Designing a minibinder against a winged helix-turn-helix protein

The chemical problem at this site was to cover a surface that mixes charged, polar and greasy groups. On the target, a winged helix-turn-helix domain-containing protein from Candidatus Protofrankia datiscae, an arginine-rich loop lies alongside exposed nonpolar side chains and backbone groups that need hydrogen-bond partners. All structures and binding outcomes here were computed, and none has been measured.

Target sequence: MRLCLGRSGTLRSVSLPIRDLGDHEILSQYGNRYKPLGGPAFRRRPRWGREQAVSVIIGDVTPKQAATTIGLNHRRGDGVRRTVVGRLEAAGFYVRHAPSPMNPDHALVGRHGDWTEDVSRAFDACFDEPEWEDPT

Starting 93-residue minibinder: MEEPPKKVKAEFYSVEGDLSVEIEYRLVREDGKVYKIKLKLRIKGENGKELEYDEIVNVPNGAPAVTKDEIEIQAEYVLNLIYDEVYEKVLKR

Modelled complex:
């Protein structure tokens, strides 16, 4: 089989194992107390072959662990809110494991059609109350 | 070792208006792995207003590569975390 070559003749595929997510698996969304969690206010405009989706972390992680995972360390006011895959799917969202070199536990939550304000409220309603790290 | 800057352009939208963002980034690499990304976002609204915002993304376990998609995802995280500032300085009016 012919390998795909880059400009230097090196194979440049970055491929990480993708797994199915069970309905009861926990998803954590990172936030900050001073800029409250919500559905995304800014979304990337889709390009051909790209999906419009929200990033979450697979697993039950603390606020500090979530901040470390995404690389944004605010040192105070970090928080997470949690849901499960099945709850998002029941509300009309899909959940897809989308590992990256920086974050193997990255997942995308998306939906078909426009991501309207009503969709954002439905997204927010899927989550339990946030857990906040105490400010000091 | 800090690498030379690279650039990615991305478009974002919201109910408040569209944004064009130039994402300049520098990878900080040790032993072949990236441990830090220095981001500079130049955020431009339709009305010509701009905001420049610097952020550091840490990669504590190291990554062998950082894709353009990951840079765009990180920029999206940052934009939403600073929503009020973007609204006040770029979108309002």
């Amino acid at each position: 089989m012919r390998l795909c070559l880059g400009r230097s003749g090196t194979l440049r595929s970055v491929s990480l194992p993708i797994r199915d997510l069970g309905d009861h698996e926990i998803l954590s969304q990172y936030g900050n107390r001073y800029k409250p969690l919500g559905g995304p206010a800014f979304r990337r405009r889709p390009r051909w072959g790209r999906e419009q989706a929200v990033s979450v972390i697979i697993g039950d992680v603390t606020p500090k662990q979530a901040a470390t995972t995404i690389g944004l360390n605010h040192r105070r006011g970090d928080g997470v809110r949690r849901t499960v895959v099945g709850r998002l799917e029941a509300a009309g969202f899909y959940v897809r494991h989308a590992p990256s070199p920086m974050n193997p536990d990255h997942a995308l939550v998306g939906r078909h059609g426009d991501w309207t304000e009503d969709v954002s409220r439905a997204f927010d309603a899927c989550f339990d109350e946030p857990e906040w790290e105490d400010p000091t | 070792m800090e690498e030379p800057p690279k650039k990615v352009k991305a478009e974002f939208y919201s109910v408040e208006g569209d944004l064009s963002v130039e994402i300049e980034y520098r990878l900080v690499r040790e032993d072949g792995k990236v441990y830090k990304i220095k981001l500079k976002l130049r955020i431009k609204g339709e009305n010509g207003k701009e905001l420049e915002y610097d952020e550091i993304v840490n990669v504590p376990n190291g990554a062998p590569a950082v894709t353009k998609d990951e840079i765009e995802i990180q920029a999206e995280y940052v934009l939403n975390l600073i929503y009020d500032e973007v609204y006040e300085k770029v979108l309002k009016r």

In the starting model, the binder's first strand paired with the target loop at R43 and R45, and its fourth strand paired with target G71. Its helix and neighbouring residues surrounded target F42 and M102. Every change below refers to a binder residue.

1. The first candidate, with E76R and N80H in the helix, was predicted to be a far weaker binder than the starting design. N80 had packed against target F42 and hydrogen-bonded to its backbone, while E76 lay at the fringe of target R43 and R44. The candidate had no reliable bound model, so repulsion between arginines or a poorly fitting histidine could only be suspected. The starting design was kept.

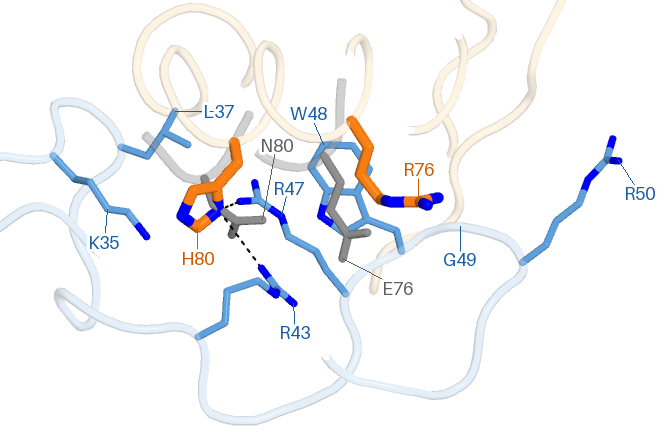
N80H and E76R are shown with target R43, R47, W48 and R50, with old side chains gray, new ones orange and target residues blue. Dashes in these pictures mark polar contacts in a single prediction; some don't hold up in repeat predictions, and the text doesn't count them.

2. Applied to the starting design, E16K, E70D and D84E strongly favored predicted binding. The shorter D70, in the helix, kept hydrogen bonds to target S100 and the M102 backbone and still packed on M102, but no longer on S100 or P101. Loop residue 16 had no steady contact before or after, and E84 only grazed target Y34. Elsewhere, binder V15, A65 and K68 gained packing. Aspartate may have fitted this polar spot more compactly, but its share of the gain was not isolated. All three changes were carried forward.

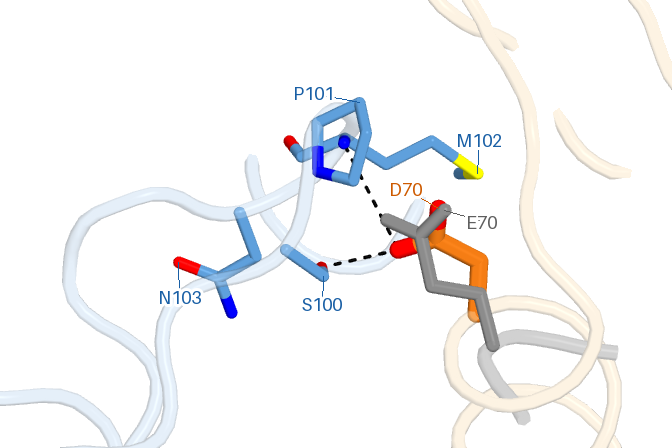
E70D is shown with target S100, P101, M102 and N103.

3. The binder bearing A65V and D70K was expected to stick far less well than the best design so far. Loop residue A65 had rested on target P101, and D70 had hydrogen-bonded to target S100 and M102. No dependable bound model emerged. Lysine cannot accept hydrogen bonds through its side chain as aspartate and glutamate do, which was one plausible cause. Both changes were dropped.

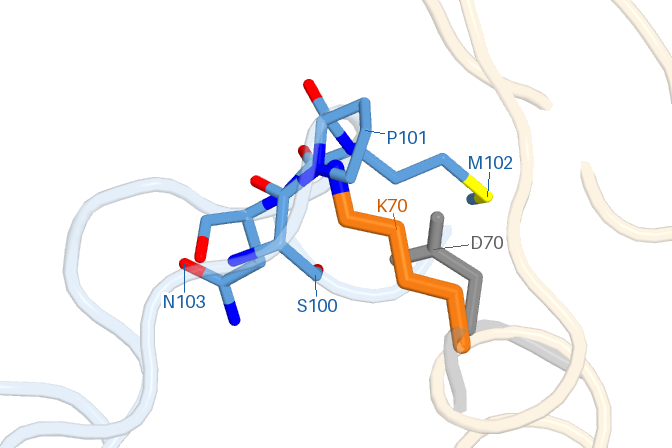
D70K, laid onto the earlier design's pose, is shown with target S100, P101, M102 and N103.

4. With S14E and L19R installed, the model indicated a much inferior binder, which was set aside. The original residues, on the first and second strands, had both packed against target F42. E14 only brushed target R45 and R47, and R19 had no steady partner. The binder shifted and lost the backbone bond from its Y13 to target R43. Charged groups were probably poor neighbours for the phenyl ring.

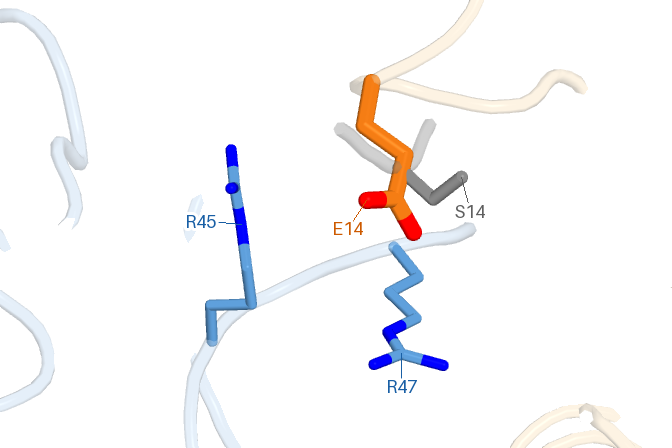
S14E is shown with target R45 and R47, with the old binder laid onto the new pose.

5. Under V57R, A65G and D69Y, predicted binding was far worse, and none was kept. On the fourth strand, R57 exchanged packing on target G71 for a hydrogen bond to the target I70 backbone. G65 barely reached target P101, and Y69 in the helix traded a salt bridge with target R47 for packing on S100. The pose moved, and binder E55 lost target L72 and H74. The new contacts apparently did not repay these losses.

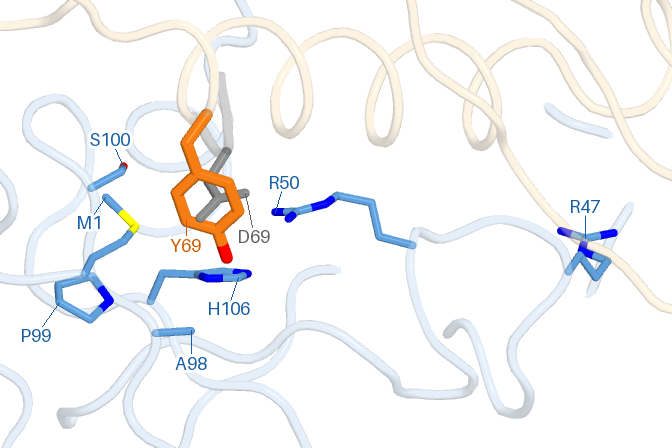
D69Y is shown with nearby target residues including R47, R50 and S100.

6. Together, T67D, N80D and L81Y were a downgrade to predicted binding and were discarded. Loop residue 67 stayed on target P101, and Y81 in the helix added target K35 and P36 to its contacts. D80 formed salt bridges with target K35 and R43, but gave up N80's hydrogen bonds to the target A41 and F42 backbone. The binder shifted, breaking its Y13 backbone bond. Pairing charges seemed a poor substitute for the neutral amide's fit.

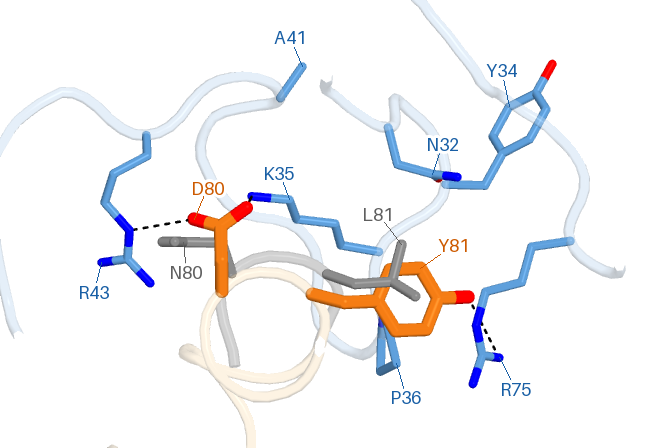
L81Y and N80D are shown with target N32, K35, P36, A41, R43 and R75.

7. The candidate with E76R and Y77F was computed to be far weaker than the best design so far, which was retained. In that design, E76 had a salt bridge to target R44 and hydrogen bonds to both the side chain and backbone of target S55. R76 kept a bond to S55 but lost the bridge and lay against target W48, with the binder displaced. F77 packed on target S55 and I70 as tyrosine had, making the charge reversal the likelier cause.

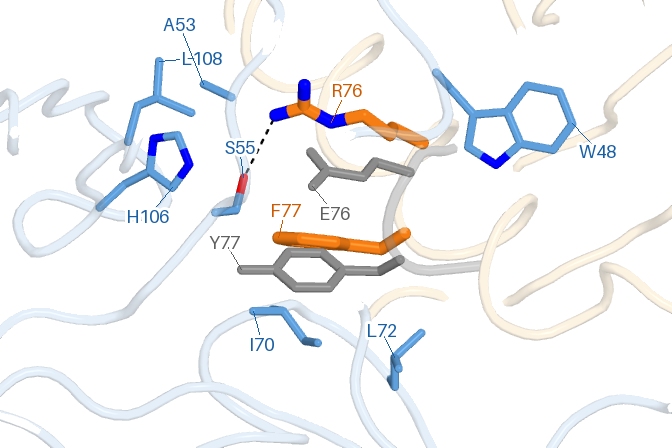
E76R and Y77F are shown with target residues including W48, S55 and I70.

8. Applied to the best design so far, A63V and P64D favored predicted binding. In the loop before the helix, V63 packed on target M102 as alanine had, while neither residue at position 64 made steady contact. Farther away, binder Y13 gained packing on target R44, and V15 and K16 on target P40, although a few other contacts lapsed. Valine may have covered the methionine better, but the local contacts did not explain the gain. Both changes were carried forward.

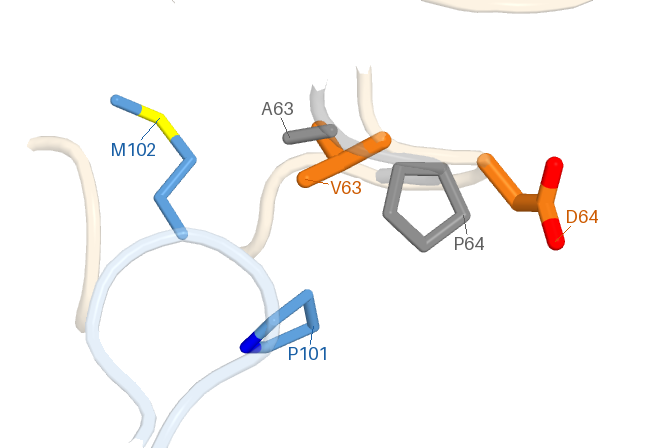
A63V and P64D are shown with target P101 and M102.

9. The binder bearing I73S and E76D was predicted to hold the target far less well, and was rejected. I73 in the helix had packed on target N103 and H106, whereas the small, polar serine made no steady contact. D76 paired with target R43 in place of R44 and S55, and the pose shifted. Keeping the negative charge was not enough here, perhaps because glutamate's reach or isoleucine's bulk was needed.

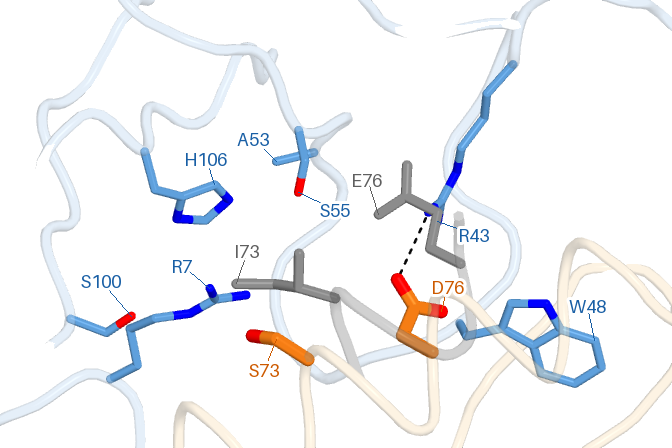
E76D and I73S are shown with target residues including R43, S55 and H106.

10. With E11D and N58Q installed, the model gave a roughly equivalent binder, and neither was adopted. Either acid at position 11 only skimmed target R43 to R45. Q58 lost a hydrogen bond to target N73 but preserved the backbone pairing with target G71, suggesting that the main chain mattered more at this strand position.

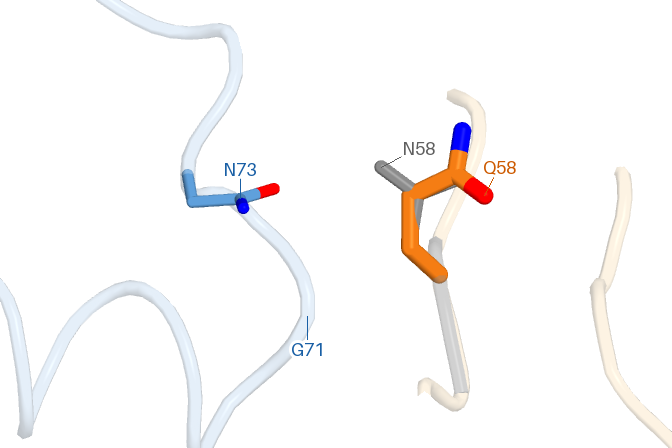
N58Q is shown with target G71 and N73.

11. Under I73L and E76L, computed binding was far worse, so both were dropped. L73 still packed on target N103 and H106. L76, whose side chain could form neither salt bridges nor hydrogen bonds, left target R44 and S55 for W48. The binder moved and its Y13 backbone bond broke, which again pointed to E76 as an anchor.

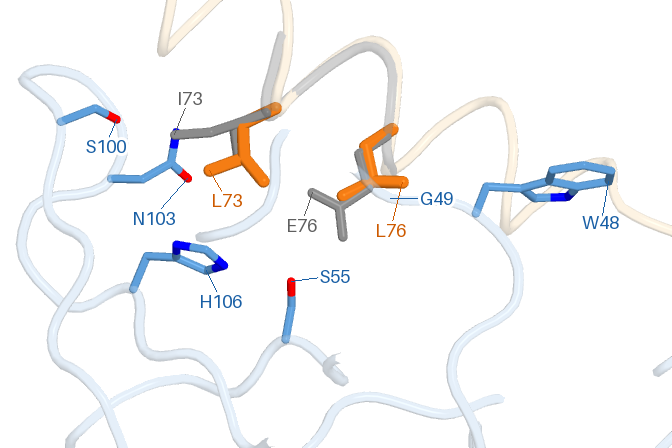
E76L and I73L are shown with target W48, S55, N103 and H106, with the old binder laid onto the new pose.

12. F12E, Y13F and S14D, all on the first strand, amounted to a predicted downgrade and were not kept. E12 left target R44 for P40 and a salt bridge with R47. F13 lost the backbone bond to target R43 and touched G39 instead, while D14 lost target F42. The binder settled differently, reaching the target's N-terminus. Adding acids beside the arginine loop appeared to have cost the strand its alignment.

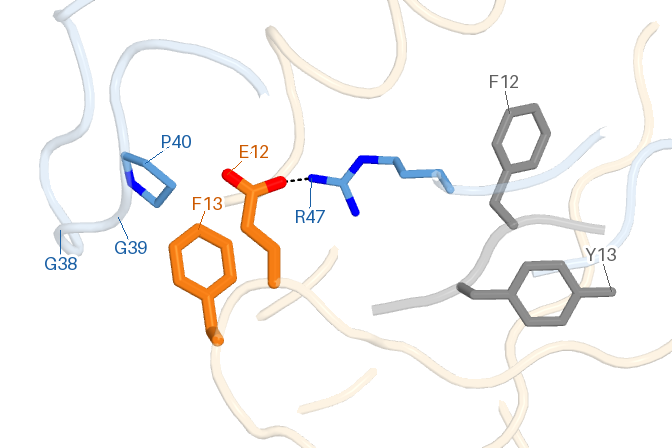
Y13F and F12E are shown with target G38, G39, P40 and R47, with the old binder laid onto the new pose.

13. The candidate carrying E55D, A65F and E76R was modelled as weaker than the best design so far, which stood. D55 on the fourth strand kept its bond to target H74 and traded packing on target L72 for a salt bridge with R75. F65 packed on target P101, which alanine had only grazed. R76, however, left target R44 and S55 for W48 in a shifted pose, probably outweighing those gains.

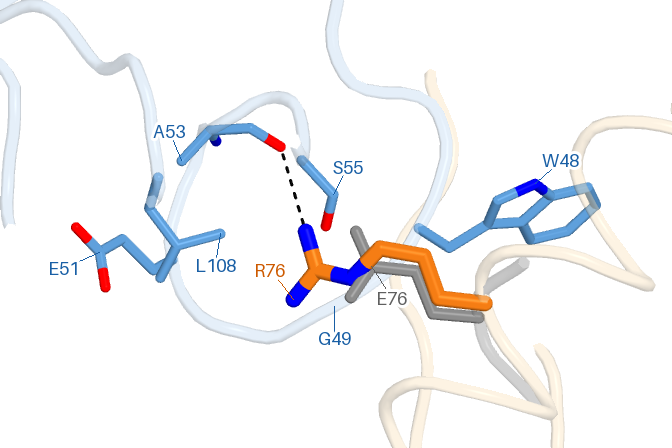
E76R is shown with target residues including W48, G49 and S55, with the old binder laid onto the new pose.

14. Applied to the best design so far, V63M and V66E disfavored predicted binding and were discarded. Both loop valines had packed on target M102. M63 kept that contact and added target P101, but E66 had no steady partner, and binder I37 also lost M102. A carboxylate likely disturbed the nonpolar cluster around the methionine.

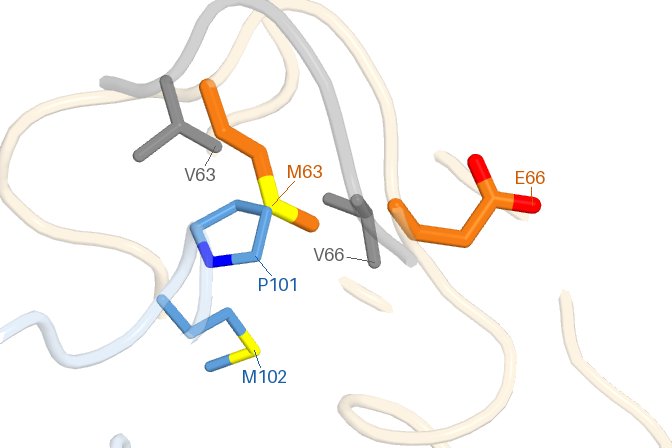
V63M and V66E are shown with target P101 and M102.

15. The binder bearing Y13W and Y83F was expected to stick about as well as the best design so far, and did not replace it. W13 retained the backbone bond to target R43 and packing on R44, R45 and Q52, but lost a hydrogen bond to R45. F83 in the helix stayed on target F42, exchanging P40 for A41. Both tyrosine hydroxyls seemed dispensable while the rings stayed in place.

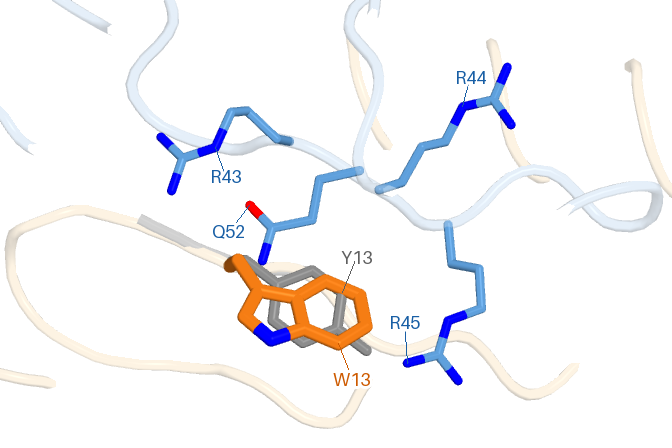
Y13W is shown with target R43, R44, R45 and Q52.

16. With E11D and A65L installed, the predicted result was an essentially equivalent binder, and neither was adopted. D11 remained at the margin of target R43 to R45. L65 packed on target P101 more than alanine had, but this extra loop contact brought no evident benefit.

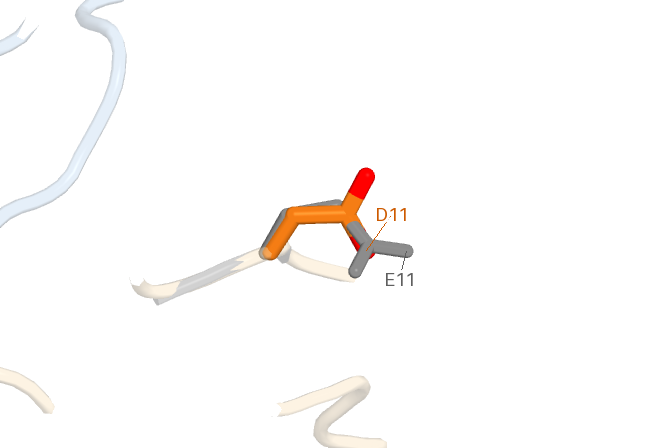
E11D is shown with no target residue close enough to be drawn.

The best design overall was candidate 8, which combined E16K, E70D, D84E, A63V and P64D and was predicted to bind far better than the starting design, with a confidently modelled interface.

Final sequence: MEEPPKKVKAEFYSVKGDLSVEIEYRLVREDGKVYKIKLKLRIKGENGKELEYDEIVNVPNGVDAVTKDDIEIQAEYVLNLIYEEVYEKVLKR

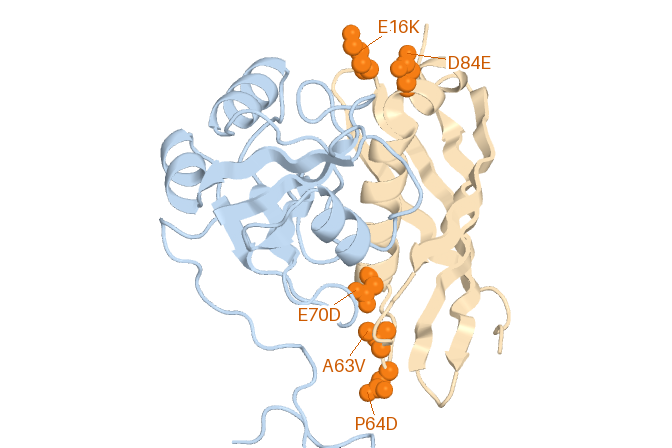
The whole final complex is shown with the target pale blue, the binder pale orange and side chains that differ from the start as orange spheres.

The predictions favored a binder that matched each patch of the target separately, although the combined changes left individual contributions uncertain. At the target's arginine loop and S55, they favored glutamate at binder position 76, supported by E72, and a large aromatic at 13 with its backbone bonded to target R43. Around target F42, they favored uncharged residues: S14, L19, N80 and a ring at 83. Around target M102, they favored nonpolar I37, V59, V63 and V66, with a hydrogen-bond acceptor such as D70 beside target S100 and I73 against target H106. Backbone pairing between binder position 58 and target G71 completed the interface.

Candidates fared worse in the predictions when they replaced E76, put lysine at 70, or placed charges at 14, 19, 66 or 80. New salt bridges did not rescue designs that lost the first strand's pairing with the target.